The target is an RNA-binding protein, or possibly one domain of it, and the binder is an antibody Fv.

Target sequence: MNQKLKTKATITCPKCNFKKEEKMPTDACQHFYKCTSCGEVLKPKDGECCVFCSYADSKCPPKQFESKETV

Starting Fv: VH: QVQLVQSGAEVKKPGASVKVSCKASGYNITYSLIHWVRQAPGQGLEWMGEIYVAYGVTNYNEKFNTRVTMTRDTSTSTVYMELSSLRSEDTAVYYCVLLNYVGGTIILDYWGQGTTVTVSS VL: DIQLTQSPSFLSASVGDRVTITCSASTSVSDVEWYQQKPGKAPKLLIYTGSILHSGVPSRFSGSGSGTEFTLTISSLQPEDFATYYCHQDSDDPYTFGQGTKLEIK

The predicted pose of the binder on its target:
Amino acid sequence: MNQKLKTKATITCPKCNFKKEEKMPTDACQHFYKCTSCGEVLKPKDGECCVFCSYADSKCPPKQFESKETV
Amino acid sequence: QVQLVQSGAEVKKPGASVKVSCKASGYNITYSLIHWVRQAPGQGLEWMGEIYVAYGVTNYNEKFNTRVTMTRDTSTSTVYMELSSLRSEDTAVYYCVLLNYVGGTIILDYWGQGTTVTVSS
Amino acid sequence: DIQLTQSPSFLSASVGDRVTITCSASTSVSDVEWYQQKPGKAPKLLIYTGSILHSGVPSRFSGSGSGTEFTLTISSLQPEDFATYYCHQDSDDPYTFGQGTKLEIK
């Protein structure tokens, strides 16, 4: 499987189920996301760093390779 | 305010290696994706690869995979691209590029000034 | 690799002309970026996400298209628009640029 950084993910709104591919910030754990379909403002689930970790098909960039940070 | 400053021009012989530096100021690049793009004289743009600075995770264009190495030094906000086994067709201007999306819709797209590498026998 | 083919490769036009450059992808892509490059300088981003003007880009530039066909339009050509224009995709590895369109002012 490719070990490259993923900068895009498909986010699914938990309220209206609208799916959208989004380019993720590489330098932040994005805390708020407004659904482009229904306007619902998402925030991370308890214990998760960002909306993408909670509602998308990929972790946000800061979280994808945490074990490699020291190498 | 964001600046990417690259090392100076290099003249190399075939078979040598070159290592180009790209130092960032005015922006914390720790969690940034830095790309390298080159342009041969009179030619178009060619993507060589990328490095995610915090983790040192790289993704190389397969064309260069055996000859290119990208590294970083987070303490000096500097990334490096090293190209080995140089040939005359590697003569080009090499750019580092800071690319990031902010707020999901805004792109940060900053280019270094370019580093000319000339490979001549 | 996704090949981006620009048309035309060369274009000569007069100040005030409307100019359209196309970018055709060999397979569907999410969107393209458009870059402007003047001789001796690094490329400058014009359009991202297919149609959004980058900060500081004049409104005479516009981008449109989807799937495999994208266009860059300059609605009224100015002398400073003499440059080479590139489309770019990052939907799939390796990231690729079109071969470029050199725009010459008559």

The site spans loops around L5 and T26, strand residues K8 and E21 to K23, and helical residues P61, P62 and F65. Binder residues are marked heavy or light, unmarked residues are the target's, and numbering runs sequentially along each chain. Every structure and outcome here is computed, and nothing is measured. The parent is the best design so far, initially the starting Fv.

Trial 1. Carrying heavy Y52->F and light D93->Y, the binder is predicted to be weaker than the parent. The first mutation removes a CDR-H2 hydroxyl, and the second trades a CDR-L3 charge for a ring. Neither design docks convincingly, so no contacts explain the decline. Both mutations are dropped.

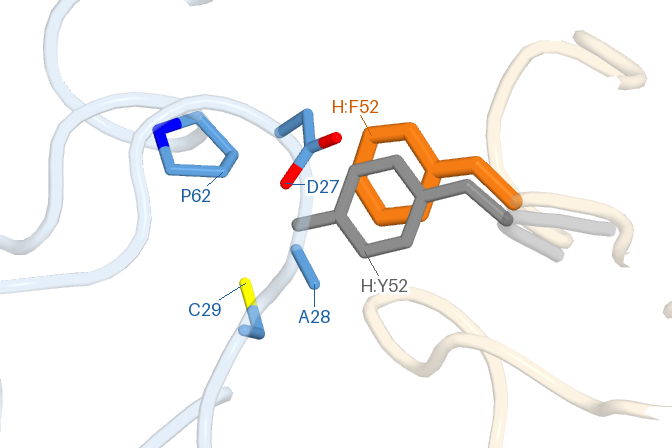
Heavy Y52->F near D27, A28, C29 and P62, with the parent laid onto the new pose (old side chain gray, new orange, target residues blue). Throughout, dashed lines are the polar contacts of just the one model drawn; the discussion ignores those that don't recur across predictions.

Trial 2. Heavy Y31->W, in CDR-H1, is classed as affinity-enhancing by prediction. A credible pose appears, in which heavy W31 lies against D27 and P62 and hydrogen-bonds to T26 through its own backbone. The broad indole plausibly bridges the target's loop and helix better than tyrosine can. This becomes the parent.

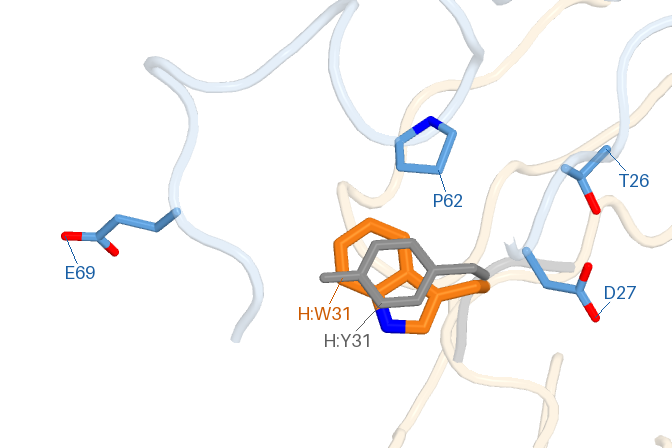
Heavy Y31->W with T26, D27, P62 and E69.

Trial 3. For light S91->W, the computed effect on binding is unfavorable. The CDR-L3 serine only grazes K8, and with tryptophan the pose becomes uncertain. The bulky ring may be hard to accommodate in this parent, which is retained.

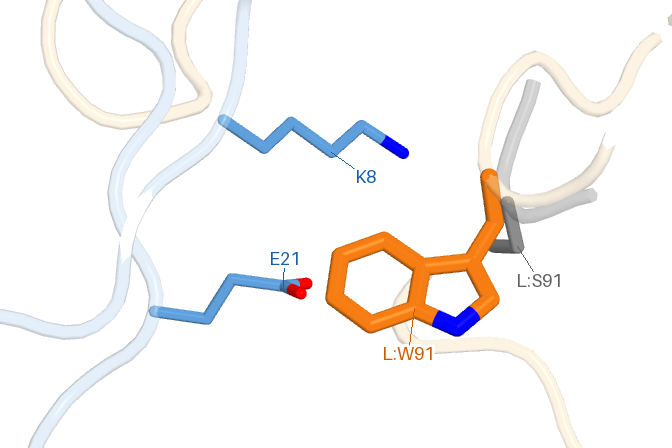
Light S91->W near K8 and E21, with the variant laid onto the parent's pose.

Trial 4. Predicted binding with heavy Y101->H worsens sharply. This CDR-H3 tyrosine rests against K23, whose long aliphatic stem suits an aromatic face. The smaller, more polar histidine may not replace that support here, and no reliable pose remains. The tyrosine stays.

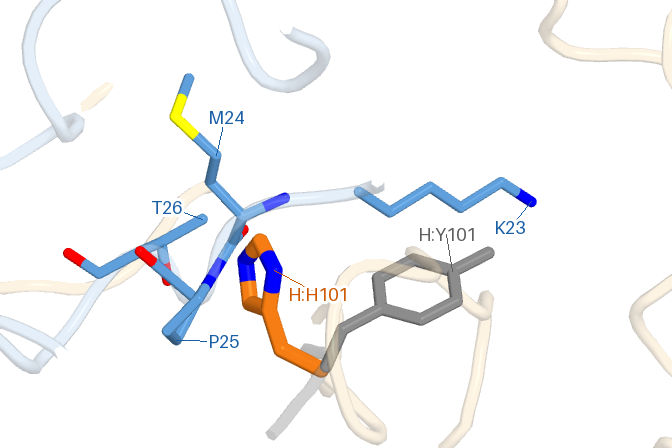
Heavy Y101->H near K23, M24, P25 and T26, with the variant laid onto the parent's pose.

Trial 5. Introduce heavy G104->N and the expected result is no real shift in binding. The CDR-H3 glycine brushes K23, while asparagine brushes K20 and E22. Elsewhere, heavy V57 loses its packing on K4. Exchanging marginal contacts seems to achieve little, and the parent stands.

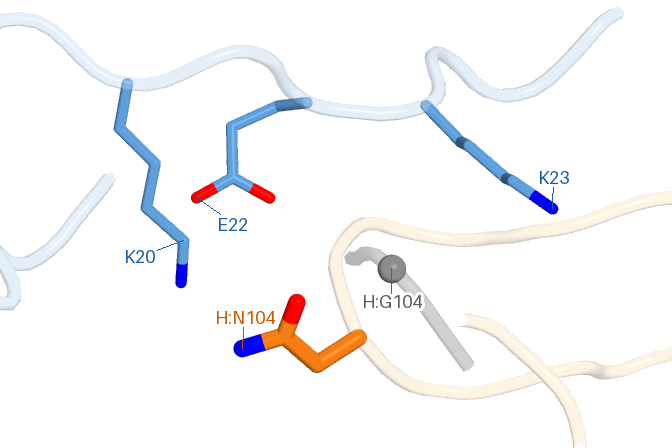
Heavy G104->N with K20, E22 and K23.

Trial 6. With heavy Y55->N, the binder is predicted to be far weaker than the parent. The CDR-H2 tyrosine hydrogen-bonds to the backbone of P62 and lies against F65, K68 and T70. Asparagine can also form hydrogen bonds, but probably lacks the reach and surface for this spot. The docking becomes unreliable, and the mutation is discarded.

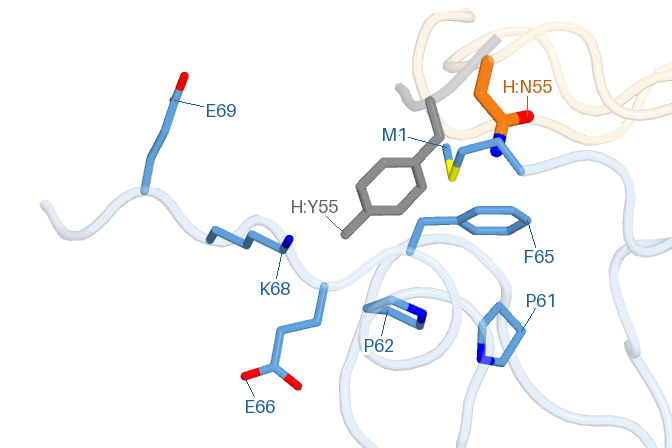
Heavy Y55->N with M1, P61, P62, F65, E66, K68 and E69.

Trial 7. Heavy Y52->L is computed to be strongly affinity-reducing. The tyrosine nestles against L5 and P61 and hydrogen-bonds to the backbone of T26. Leucine keeps hydrophobic character but has neither ring nor hydroxyl, and no dependable pose survives. Both features may matter, although the phenylalanine of trial 1 came with another mutation and cannot separate them. Heavy Y52 stays.

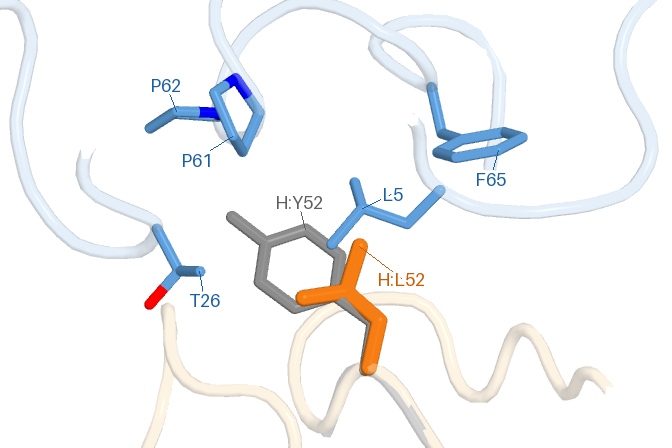
Heavy Y52->L near L5, T26, P61, P62 and F65, with the variant laid onto the parent's pose.

Trial 8. The modelled effect of heavy W31->I on binding is very unfavorable. Tryptophan covers D27 and P62 and makes a backbone hydrogen bond to T26, whereas the isoleucine variant finds no settled pose. Hydrophobicity alone appears insufficient, and a wide, flat side chain is the likelier requirement. The parent is kept.

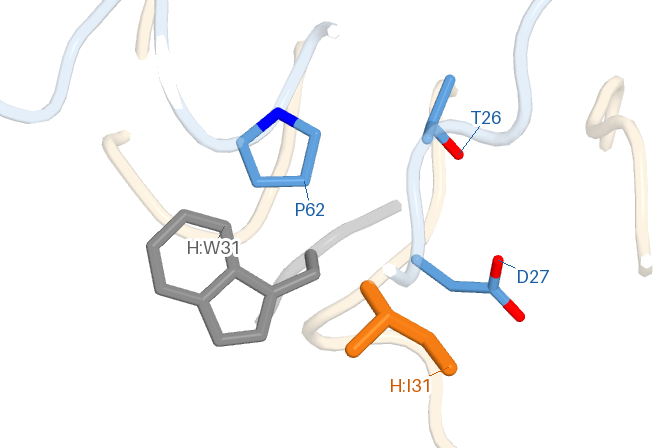
Heavy W31->I with T26, D27 and P62.

Trial 9. Predicted binding with heavy G103->N improves. The CDR-H3 glycine has no lasting contact with the target, while asparagine forms a hydrogen bond with Q30. Amides pair readily because each can donate and accept, which may account for the gain. The mutation is carried forward.

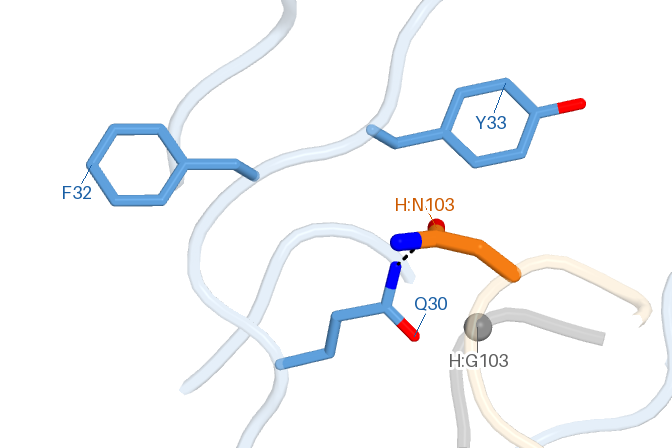
Heavy G103->N with Q30, F32 and Y33.

Trial 10. Introduce heavy L33->K and a steep decline in binding is predicted. This CDR-H1 leucine meets L5 in a nonpolar contact. Lysine puts a charge there, probably at the cost of shedding water near the target's own lysines, and the pose is no longer trustworthy. The leucine stays.

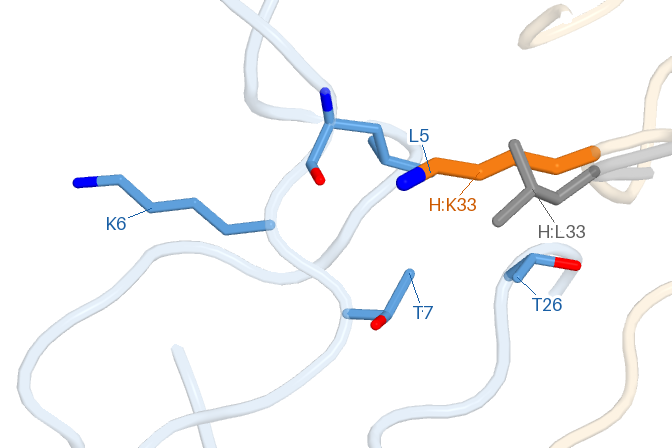
Heavy L33->K near L5, K6, T7 and T26, with the variant laid onto the parent's pose.

Trial 11. Carrying heavy A54->P and light S91->W, the binder is predicted to be stronger than the parent. In CDR-H2, the alanine's backbone hydrogen bond to V71 disappears, and proline makes no regular contact. Light position 91 goes from skimming K8 to lying against K8, E21 and K23, whose carbon stems can support an indole.

The wider interface shifts too. Heavy Y101 gains packing on P25, heavy I106 settles against K23, and light Y95 hydrogen-bonds to K8. Hydrogen bonds are lost from heavy N100 to the T26 backbone, heavy Y101 to K23, and heavy N103 to Q30. The same tryptophan was unfavorable in trial 3, so its effect seems to depend on context, perhaps heavy P54 or heavy N103. Neither mutation earns the credit alone, and both enter the parent.

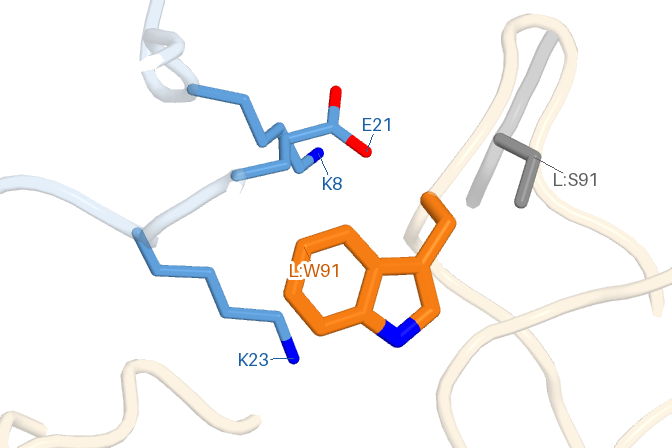
Light S91->W with K8, E21 and K23.

Trial 12. Heavy Y55->N, applied to this newer parent, is predicted to be strongly affinity-reducing. Tyrosine hydrogen-bonds to the P62 backbone and packs against F65, but asparagine keeps only a faint touch on F65. An added contact between light W91 and E22 does not compensate. The result in two backgrounds supports a need for tyrosine's length and ring, and the parent stands.

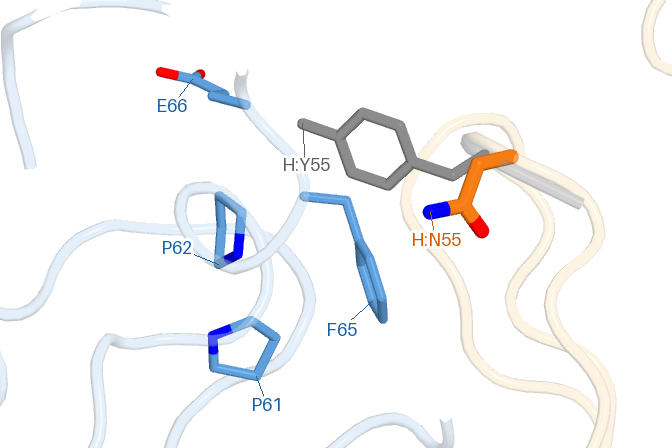
Heavy Y55->N with P61, P62, F65 and E66.

Trial 13. For heavy W31->F with light W91->D, the computed effect on binding is highly unfavorable. Phenylalanine keeps D27 but loses P62. Aspartate replaces the indole's packing on K8, E21 and K23 with a salt bridge to K8, and sits close to the like charge of E21.

Elsewhere, light D90 gains a salt bridge to K8, while heavy N100 and light S30 hydrogen-bond to the T26 backbone and E21, respectively. Heavy Y101 leaves P25, heavy I106 leaves K23, and light Y95 loses its bond to K8. The new polar contacts apparently fail to repay the lost packing, though the blame cannot be divided. Both mutations are dropped.

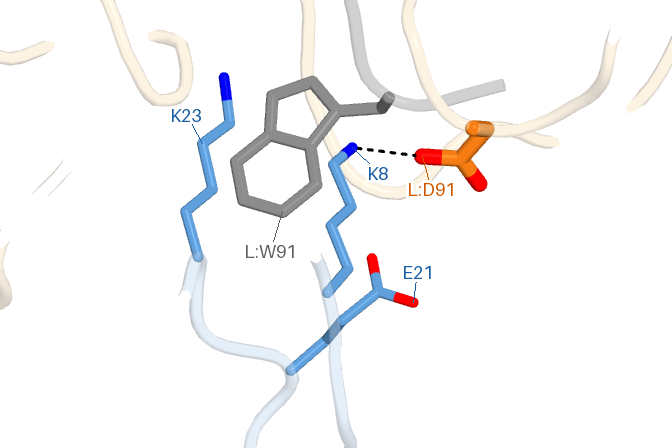
Light W91->D with K8, E21 and K23.

Trial 14. Predicted binding with heavy W31->H and light Y95->N worsens. Histidine, like phenylalanine, keeps D27 without reaching P62. In CDR-L3, the shorter asparagine gives up the tyrosine's hydrogen bond to K8. Either loss could be responsible, and neither mutation is kept.

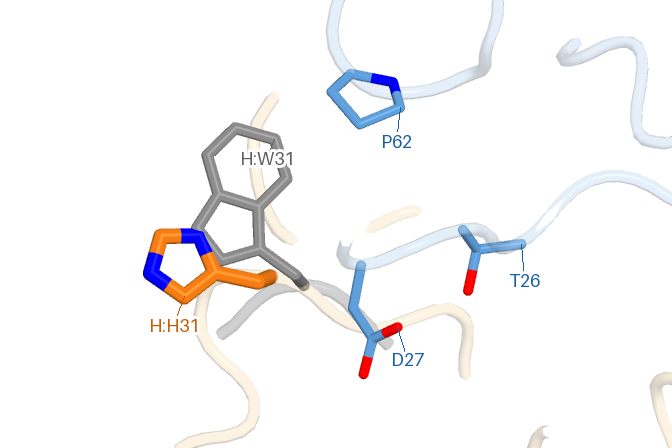
Heavy W31->H with T26, D27 and P62.

Trial 15. Introduce heavy Y101->H into the current parent and binding is expected to hold about level. Tyrosine here packs against P25 and hydrogen-bonds to Q30. Histidine keeps P25, adds packing on T26, and hydrogen-bonds to D27 and the T26 backbone instead. These contacts plausibly offset the loss, unlike in trial 4, where the tyrosine leaned on K23 and the interface may have depended on it more. The parent is unchanged.

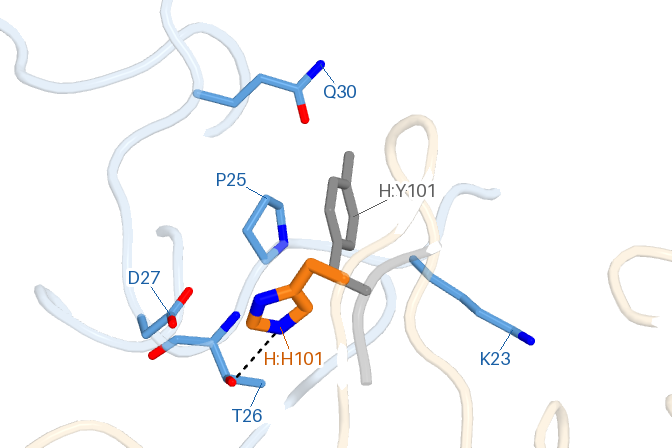
Heavy Y101->H with K23, P25, T26, D27 and Q30.

Trial 16. With heavy I106->L, the binder is predicted to be stronger than the parent. This CDR-H3 side chain moves from K23 to T7 and T26, while heavy Y101 gains a hydrogen bond to the K23 backbone and heavy T105 gains one to K23. The two residues are isomers, so shape is the likely cause: leucine branches farther from the backbone and may fit the threonines while freeing K23 for polar partners. The mutation is kept.

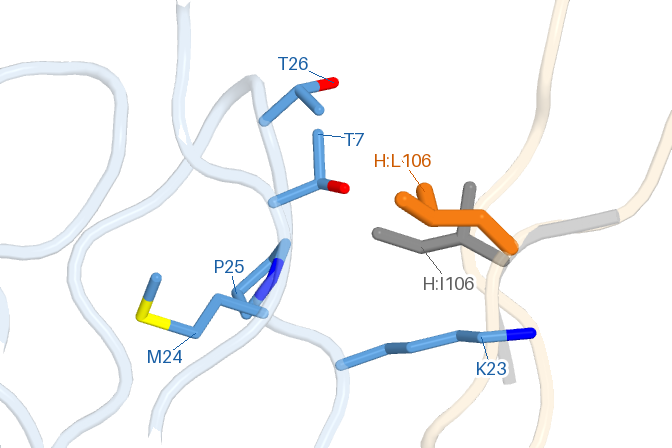
Heavy I106->L with T7, K23, M24, P25 and T26.

The trial 16 design is the best overall, with a confidently modelled interface and far better predicted binding than the start. It carries heavy Y31->W, A54->P, G103->N and I106->L, plus light S91->W.

Final Fv: VH: QVQLVQSGAEVKKPGASVKVSCKASGYNITWSLIHWVRQAPGQGLEWMGEIYVPYGVTNYNEKFNTRVTMTRDTSTSTVYMELSSLRSEDTAVYYCVLLNYVNGTLILDYWGQGTTVTVSS VL: DIQLTQSPSFLSASVGDRVTITCSASTSVSDVEWYQQKPGKAPKLLIYTGSILHSGVPSRFSGSGSGTEFTLTISSLQPEDFATYYCHQDWDDPYTFGQGTKLEIK

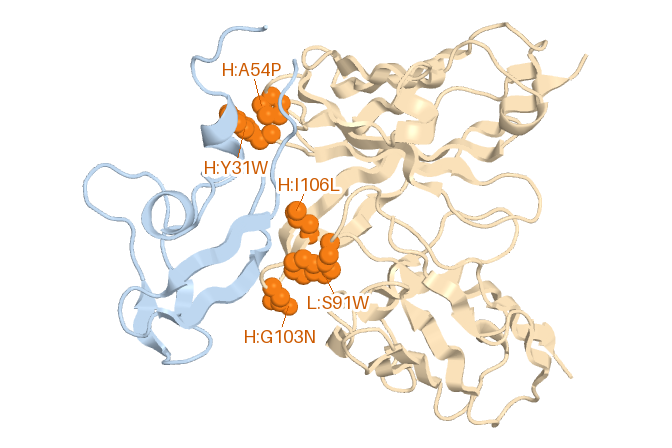
The final complex, with the target pale blue, the binder pale orange and side chains that differ from the start as orange spheres.

For this target, the predictions favor aromatic side chains that cover its prolines and lysine stems. Heavy position 31 prefers tryptophan spanning D27 and P62. Heavy 52 suits a tyrosine that packs on L5, T26 and P61 and bonds to the T26 backbone, and heavy 55 a tyrosine that reaches F65 and the P62 backbone. Leucine fits heavy 33, against L5 and T26, and heavy 106, against T7 and T26.

On the strands, the favored arrangement has light W91 across K8, E21 and K23, though its benefit appears only in a background with heavy P54 and heavy N103. Around it, light Y95 hydrogen-bonds to K8, light D90 forms a salt bridge with K23, and heavy T105 also bonds to K23. Tyrosine at heavy 101 covers K23 to P25, with histidine tolerated in just one of two settings.

The predictions argue against shrinking the rings at heavy 31, 52 and 55, placing lysine against L5, and, less certainly, putting an acid beside E21. They also favor retesting a mutation once the surrounding interface has changed.